# Antibody replacements at the interface with YwnH

The target is phosphinothricin acetyltransferase YwnH, from Pseudomonadota.

Target sequence: MKIRTVTPQDAEALTQLLNDVIGAGGTTALETPLTPAEFSEWFISGSTALSCQVAEVDGLLVGFQALSADDALPPDTADIATFSRLSPKVRGVGSALFPATLAAAKSHGFKHINATIRADNVGGLAYYHKMGFRDYDRLPQVPLSDGTPIDRIKKRFSL

Starting antibody Fv, with heavy (HC) and light (LC) chains each numbered sequentially: VH: EVQLVQSGAEVKKPGSSVKVSCKASGGTFKDYAISWVRQAPGQGLEWMGVIVPSLGTANYAQKFQGRVTITADESTSTAYMELSSLRSEDTAVYYCARPSGPPPSIPLAYWGQGTLVTVSS VL: NFMLTQPHSVSESPGKTVTISCTRSSGRIELNKVQWYQQRPGSAPTTVIYENDKRPSGVPDRFSGSIDSSSNSASLTISGLKTEDEADYYCQSFKIKERYAVFGGGTKLTVL

Folding the sequences together gives this model.
């Protein structure tokens, strides 16, 4: 599994990967598909994009992990998002990505990395705990677009 | 050259609905955000919501959530804004606008001529 | 949601410089690009500044924009004021990841 920094040419393939995860539902809080231009703004080249690391197996993009600046977070805290391909499913994508993401967070001088996870995303909760993130806050009953209330768990990694 | 041409002025009773059209010409329609902005007499600009036609989803300002529906028809290059349960304070000029490029392109470079909706009993 | 607050009116003499402020109530102004629109009576708005400090083609270079993260505000500055600059001016910003925009309340510029 090859880990590398994103390029602008990755935007279409990564957008499709992300939109497949959004369409499947049940994990990400994102409910609306992105355009490739929106993906690039959010994760590659926009003013809030801090790092985006890509995992690749035999030329196939199998996941990505991004750091962003976030309005709701302290300036010393970056926000993390992790996405892996649904099909084919590849094990250990998030764990392979995290060392590069952590190095990027250190190089930017961040003190903390925040993950905000839907309380029903059992896999995401377990992944961030395994990486060394620990609970520090909970956002109760945040509605999905259909009105369904889902708690959000905030976990933090300290550098 | 992009032009946005809106439907004509309307007079409505309180409690009814209005549907304003915005036909785009001179460019690619489906990938550009179409925003709706209103302006009550003597008042400022108020953002109502947006649609990206190819995505088929709209986002609305909280003030209008539940009363506004924004749709698009790619085959006619036309966006629509429908506002229901009309009140006298909904009397305004309603504009459609879009940026020069697809999302995340930002300035509302092209504006329709505006549609006056008058709500009176 | 957030608000953008502008002064209701400003005035200044021809040839002078005016600055119109735009203060964001929540979120960080440096993370969400600011636009400025000019509107003359009976007309749709036109863009004079986009992406904080950029001018569209055809807008005179005496129009400039800036942001200040410490005060969480944006400014439109018009130097060498002309009587044709008399208009209403609106700032606008985003919650970009929510596809959500807000306009300021508008500022009436009078050129005395």
């Amino acid at each position: 599994m090859k880990i590398r920094t994103v390029t602008p040419q990755d935007a279409e393939a990564l957008t499709q990967l992300l939109n497949d995860v959004i369409g499947a539902g049940g994990t990400t809080a994102l409910e609306t598909p992105l355009t490739p231009a929106e993906f690039s703004e959010w994760f590659i080249s926009g003013s809030t994009a801090l790092s985006c690391q890509v995992a690749e197996v035999d030329g196939l993009l199998v996941g990505f992990q991004a750091l962003s600046a976030d309005d709701a977070l302290p300036p010393d805290t970056a926000d993390i998002a992790t996405f892996s391909r649904l099909s084919p499913k590849v094990r250990g994508v998030g764990s392979a990505l995290f060392p590069a993401t952590l190095a990027a967070a250190k190089s930017h001088g961040f003190k903390h990395i925040n993950a905000t996870i839907r309380a029903d995303n059992v896999g995401g909760l377990a992944y961030y705990h395994k990486m060394g993130f620990r609970d520090y806050d909970r956002l109760p009953q945040v509605p999905l677009s259909d009105g369904t209330p889902i708690d959000r768990i905030k976990k933090r990694f300290s550098l | 050259e992009v032009q946005l041409v809106q439907s004509g002025a309307e007079v409505k009773k309180p409690g009814s609905s209005v549907k304003v059209s915005c036909k785009a010409s001179g460019g690619t329609f489906k990938d550009y955000a179409i925003s709706w902005v209103r302006q009550a007499p003597g008042q400022g600009l108020e953002w109502m919501g947006v649609i990206v036609p190819s995505l088929g989803t709209a986002n609305y300002a909280q003030k209008f959530q539940g009363r506004v529906t924004i749709t698009a028809d790619e085959s006619t290059s036309t966006a629509y804004m429908e506002l229901s349960s009309l009140r006298s304070e909904d009397t305004a000029v309603y504009y459609c606008a879009r940026p020069s490029g697809p999302p995340p392109s930002i300035p509302l470079a092209y504006w329709g001529q505006g549609t006056l909706v008058t709500v009176s009993s | 949601n957030f608000m953008l607050t502008q002064p209701h009116s400003v005035s200044e003499s021809p040839g002078k410089t005016v600055t119109i402020s735009c203060t964001r109530s929540s979120g960080r102004i440096e993370l969400n690009k600011v636009q400025w629109y000019q509107q003359r009576p009976g007309s749709a708005p036109t863009t004079v500044i986009y992406e904080n400090d950029k001018r569209p083609s055809g807008v005179p270079d005496r129009f400039s924009g800036s942001i200040d993260s410490s005060s969480n505000s944006a400014s439109l500055t018009i130097s060498g004021l002309k009587t044709e600059d008399e208009a209403d001016y609106y700032c606008q910003s985003f919650k970009i990841k929510e596809r959500y925009a807000v306009f300021g309340g508008g500022t009436k510029l009078t050129v005395l």

All structures and binding outcomes here are computed estimates, and none has been measured.

## Round 1: HC p.Val52Phe

HC Val52, in CDR-H2, has no steady contact with the target. Replacing it with phenylalanine leaves predicted binding about the same. The ring only grazes target Glu38, probably too lightly to matter, and the starting antibody remains the working design.

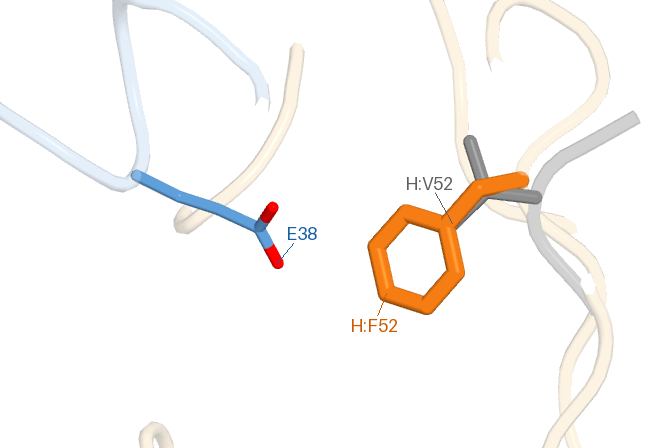
HC p.Val52Phe near target Glu38, with the old side chain gray, the new one orange and the target blue. Throughout, dashed lines are the polar contacts of just the one model drawn; some don't hold up in repeat predictions, and the text doesn't count them.

## Round 2: LC p.Arg99Thr

LC Arg99, in CDR-L3, hydrogen-bonds to the backbone of target Pro33 and forms a salt bridge with target Glu38. Threonine here is predicted to diminish binding sharply. No reliable bound structure emerges, but a short, neutral side chain presumably cannot serve both partners. Arginine stays.

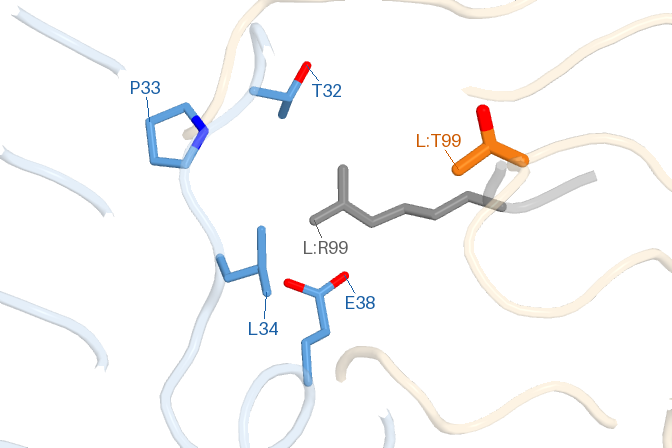
LC p.Arg99Thr beside target Pro33 and Glu38.

## Round 3: LC p.Leu31Lys

Lysine replaces LC Leu31, a CDR-L1 residue resting against target Thr48, Ala69 and Asp71. The variant is less likely to bind, by the model, and is set aside. Its contacts are uncertain, though this patch may prefer nonpolar packing to a charge, despite the nearby aspartate.

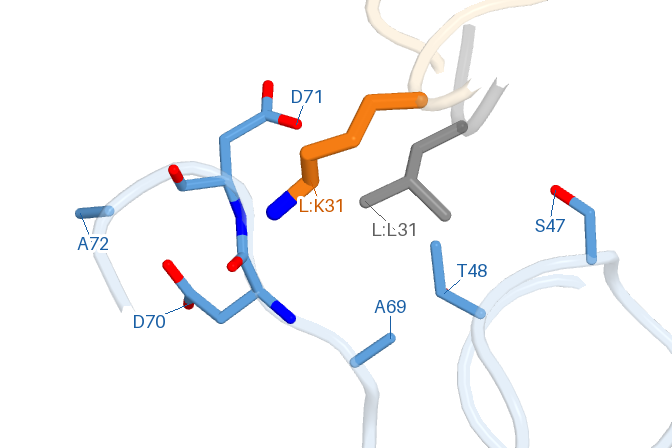
LC p.Leu31Lys overlaid on the working design's pose, near target Thr48, Ala69 and Asp71.

## Round 4: LC p.Arg28Thr

LC Arg28, in CDR-L1, hydrogen-bonds through its own backbone to target Asp71. Threonine is expected to reduce affinity and is not kept. The variant cannot be placed confidently, and since threonine has the same backbone, that bond alone does not explain the loss.

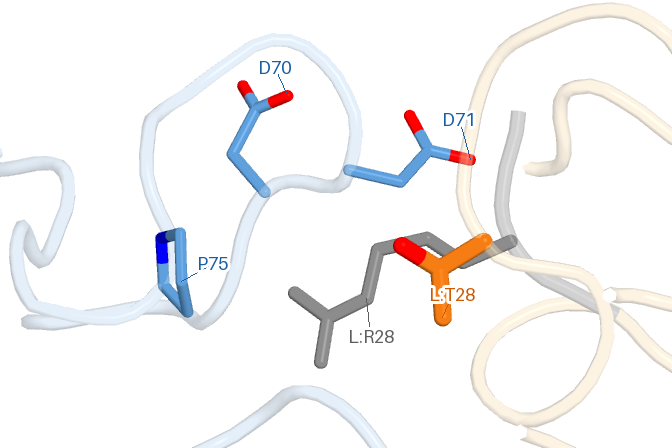
LC p.Arg28Thr with target Asp70, Asp71 and Pro75.

## Round 5: LC p.Lys33Asn and LC p.Arg99Trp

Asparagine replaces LC Lys33 in CDR-L1, the salt-bridge partner of target Glu41, while tryptophan replaces LC Arg99, the partner of target Pro33 and Glu38. By the model, this variant is far less likely to bind, so it is dropped. Its pose is unresolved. Removing two positive charges facing an acidic helix is a plausible cause, though their shares cannot be separated.

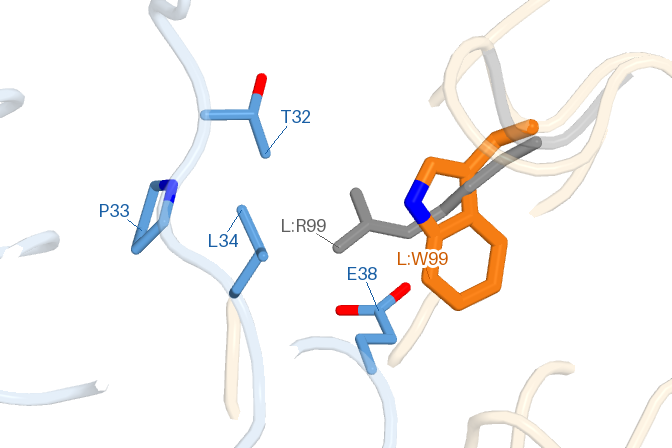
LC p.Arg99Trp overlaid on the working design's pose, near target Pro33 and Glu38.

## Round 6: HC p.Leu55Tyr and LC p.Arg99Asn

HC Leu55, which lies against target Thr35 from CDR-H2, becomes tyrosine, and LC Arg99, bonded to target Pro33 and Glu38, becomes asparagine. The pair is predicted to diminish binding, and neither is retained. With no dependable structure, the missing salt bridge is only a suspect.

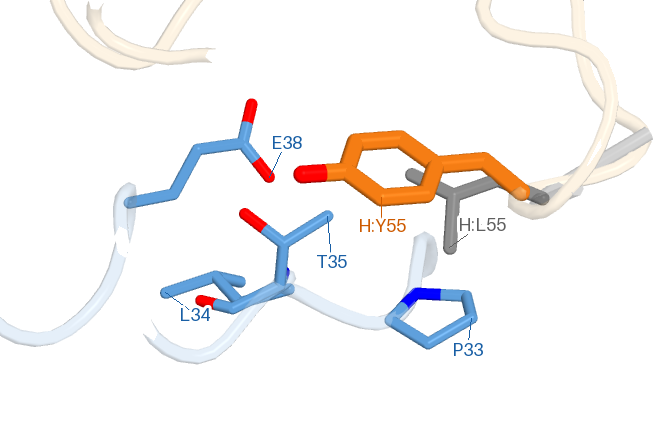
HC p.Leu55Tyr overlaid on the working design's pose, near target Pro33, Leu34 and Thr35.

## Round 7: LC p.Arg99Asn

Now the only change is asparagine for LC Arg99, the link to target Pro33 and Glu38. Affinity is expected to fall steeply, so the working design stands. The new contacts are unknown, but hydrogen-bonding ability without arginine's reach and charge seems insufficient. The milder loss in round 6 hints that HC Tyr55 partly compensates there.

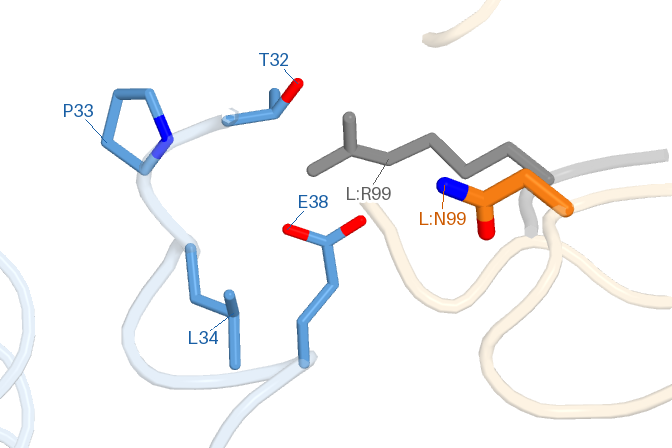
LC p.Arg99Asn beside target Pro33 and Glu38.

## Round 8: HC p.Thr57Glu and LC p.Arg28Ile

Glutamate replaces HC Thr57, which touches target Thr32 from CDR-H2, and isoleucine replaces LC Arg28, whose backbone bonds to target Asp71. Together they are expected to reduce affinity greatly and are discarded. No trustworthy pose results. Both make the antibody's net charge more negative, which may suit this acidic site poorly.

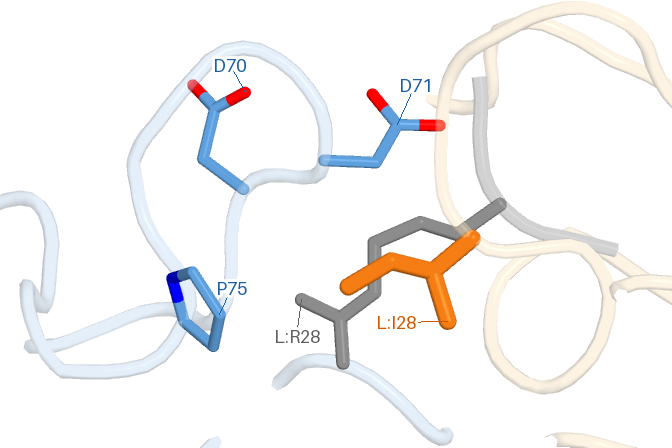
LC p.Arg28Ile with target Asp70, Asp71 and Pro75.

## Round 9: HC p.Leu55Phe and LC p.Arg99Trp

HC Leu55, against target Thr35, becomes phenylalanine, and LC Arg99, bonded to target Pro33 and Glu38, becomes tryptophan. Binding is much less likely, by the model, and both are left behind. The complex is too uncertain to interpret, though tryptophan's inability to form a salt bridge probably contributes.

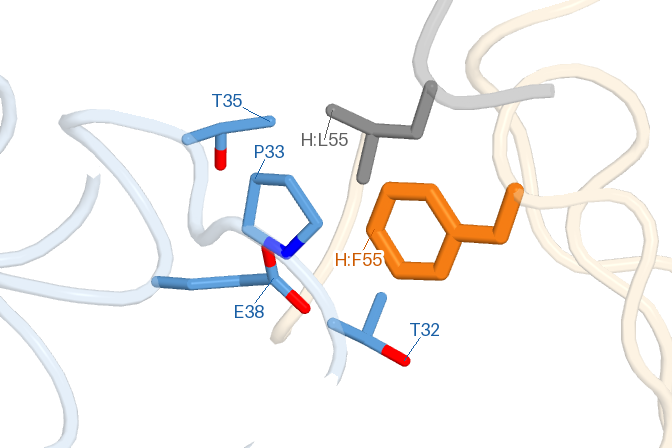
HC p.Leu55Phe near target Pro33, Thr35 and Glu38.

## Round 10: HC p.Pro104His and LC p.Lys97Leu

Histidine replaces HC Pro104, which meets target Ala37 and Glu41 from CDR-H3, and leucine replaces LC Lys97, which leans on target Trp42 from CDR-L3. The combination is predicted to diminish binding severely and is not adopted. It has no convincing pose. Losing proline may loosen the loop, but either replacement could be responsible.

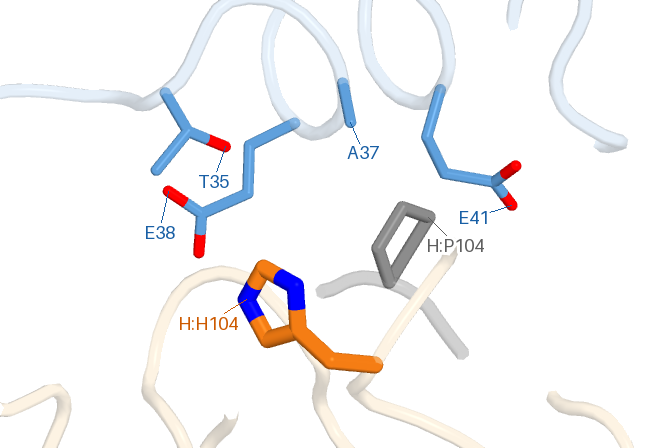
HC p.Pro104His overlaid on the working design's pose, near target Ala37 and Glu41.

## Round 11: HC p.Ser54Leu and HC p.Pro103Asn

HC Ser54, in CDR-H2, lacks a steady contact and becomes leucine. HC Pro103, in CDR-H3, rests on target Glu38 and becomes asparagine. This pair is predicted to boost binding greatly and enters the working design.

HC Leu54 packs against target Thr35, while HC Asn103 only brushes target Ala37, Glu38 and Glu41. Neighbouring HC Pro104 shifts from target Glu41 to Glu38. The gain could reflect added nonpolar packing, a resettled CDR-H3, or both.

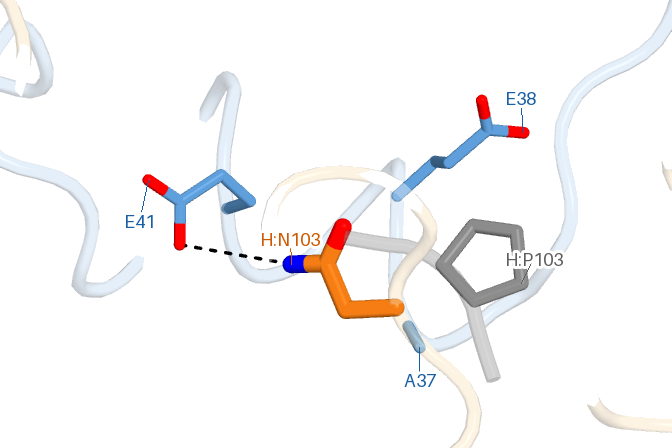
HC p.Pro103Asn facing target Ala37, Glu38 and Glu41.

## Round 12: HC p.Val52Phe

HC Val52 now lightly touches target Thr35, and phenylalanine is tried again. It is expected to enhance affinity and is carried forward.

The ring settles against target Glu38. Elsewhere, LC Leu31 gains packing with target Asp71 but loses a backbone hydrogen bond to target Ser47, and HC Thr57 leaves target Thr32. Because the same replacement is neutral in round 1, the round 11 changes probably help position the ring.

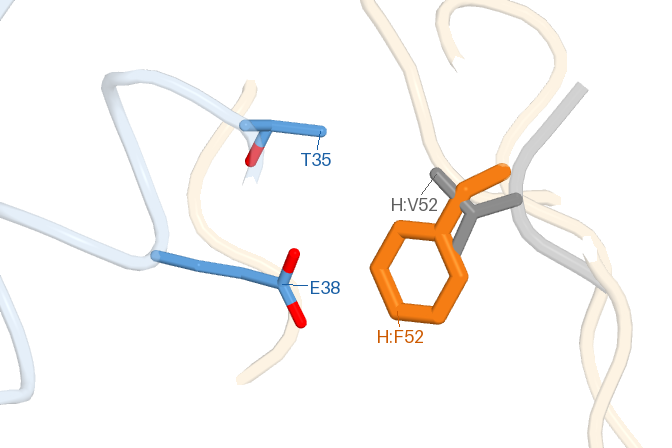
HC p.Val52Phe with target Thr35 and Glu38.

## Round 13: HC p.Pro104Ser and LC p.Lys97Phe

Serine replaces HC Pro104, now against target Glu38, and phenylalanine replaces LC Lys97, against target Trp42. The result is far less likely to bind, by the model, so the working design is unchanged. No reliable contacts can be read. As in round 10, lost proline rigidity may matter, but LC position 97 again changes alongside it.

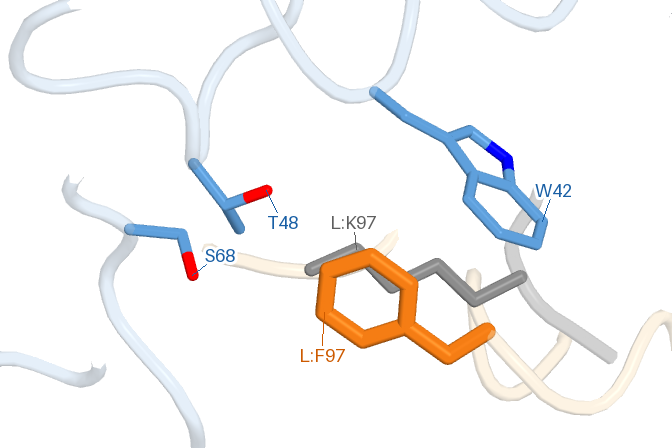
LC p.Lys97Phe near target Trp42, Thr48 and Ser68.

## Round 14: HC p.Ile106Ser and LC p.Lys97Tyr

HC Ile106, a CDR-H3 residue without steady target contact, becomes serine, and LC Lys97, on target Trp42, becomes tyrosine. Enhanced affinity is expected, and both join the working design.

LC Tyr97 keeps the packing against target Trp42 and adds a hydrogen bond to target Thr48. HC Ser106 makes no steady contact, yet HC Asn103 gains packing with target Ala37 and hydrogen bonds to the backbones of target Ala37 and Glu38, while HC Pro104 leaves that glutamate. Both the tyrosine and an adjusted CDR-H3 may contribute.

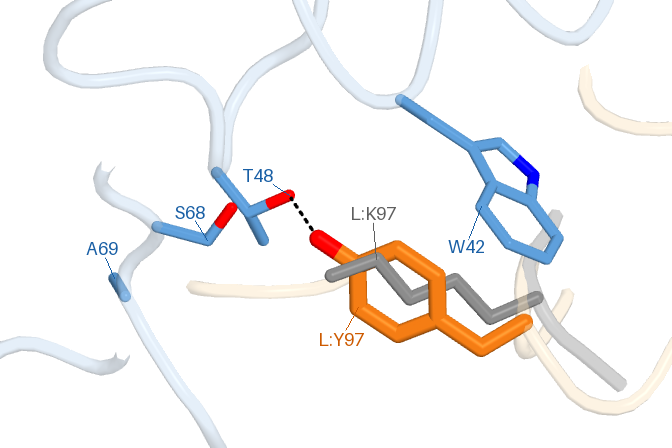
LC p.Lys97Tyr near target Trp42 and Thr48.

## Round 15: LC p.Tyr97Phe

LC Tyr97 lies against target Trp42 and bonds to target Thr48, and phenylalanine removes just its hydroxyl. This is predicted to diminish binding, so tyrosine stays.

The new ring touches target Leu30 and Trp42 but cannot make the hydrogen bond. HC Pro102 and Asn103 also lose target Ala37, although some packing appears at target Glu38 and Glu41. The hydroxyl probably helps hold the interface in register.

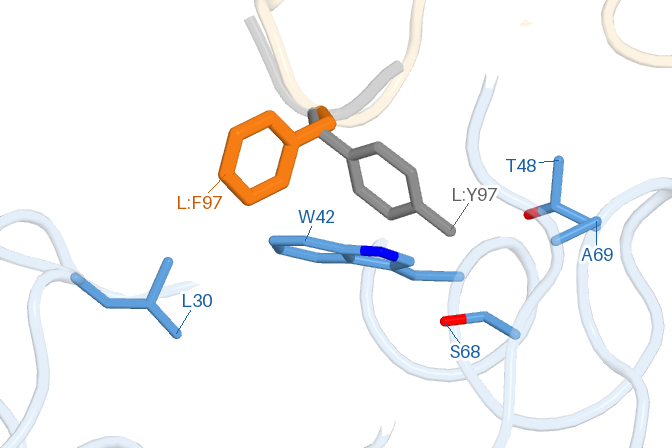
LC p.Tyr97Phe among target Leu30, Trp42 and Thr48.

## Round 16: LC p.Arg99Ala

LC Arg99, still bonded to target Pro33 and Glu38, is trimmed to alanine. The replacement is expected to reduce affinity drastically and is rejected. The pose is uncertain, but a methyl group can supply neither interaction, which likely explains the loss.

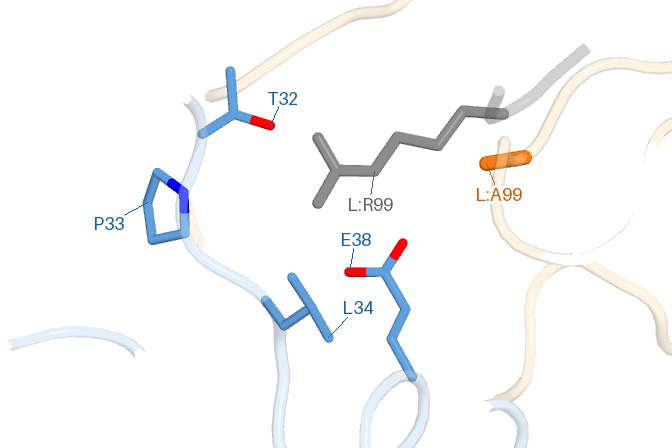
LC p.Arg99Ala overlaid on the working design's pose, near target Pro33 and Glu38.

## The resulting design

The round 14 design ranks best and is far more likely to bind than the start, by the model. It carries HC p.Val52Phe, p.Ser54Leu, p.Pro103Asn and p.Ile106Ser, plus LC p.Lys97Tyr, and its interface is predicted with confidence.

Final sequence: VH: EVQLVQSGAEVKKPGSSVKVSCKASGGTFKDYAISWVRQAPGQGLEWMGVIFPLLGTANYAQKFQGRVTITADESTSTAYMELSSLRSEDTAVYYCARPSGPNPSSPLAYWGQGTLVTVSS VL: NFMLTQPHSVSESPGKTVTISCTRSSGRIELNKVQWYQQRPGSAPTTVIYENDKRPSGVPDRFSGSIDSSSNSASLTISGLKTEDEADYYCQSFKIYERYAVFGGGTKLTVL

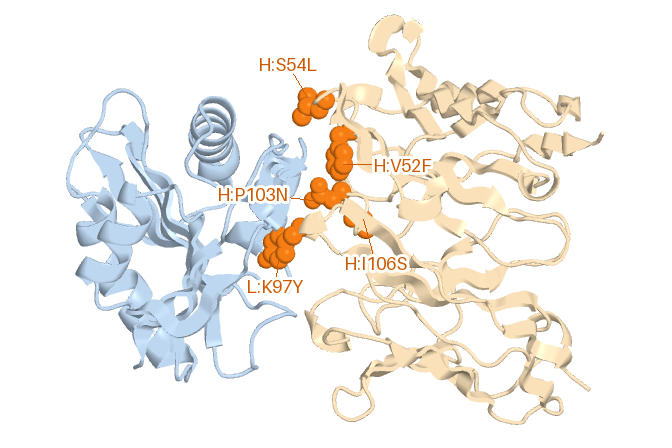
The whole final complex, with the target pale blue, the antibody pale orange and side chains that differ from the start as orange spheres.

## What YwnH wants from a binder

Along the target's acidic helix, the predictions most clearly favor arginine at LC 99, linking target Glu38 to the backbone of target Pro33. Threonine, asparagine and alanine each fare far worse alone. At LC 97 they favor tyrosine, with a ring for target Trp42 and a hydroxyl for target Thr48.

In the heavy chain, the favored design has nonpolar Phe52, Leu54 and Leu55 covering target Pro33 to Thr35 and Glu38, while polar HC Asn103 and Ser105 hydrogen-bond to target Glu41. HC Phe52 helps only after the round 11 pair, and HC Leu54, Asn103 and Ser106 are never tested singly. Around target Asp71, it keeps LC Leu31 for packing, LC Arg24 for a salt bridge, and LC Arg28, which also bonds to the backbone of target Asp70.

The predictions argue against losing arginine at LC 28 or 99, placing lysine at LC 31, or removing the hydroxyl at LC 97. Replacing HC Pro104 also looks risky, though that evidence comes only from paired replacements.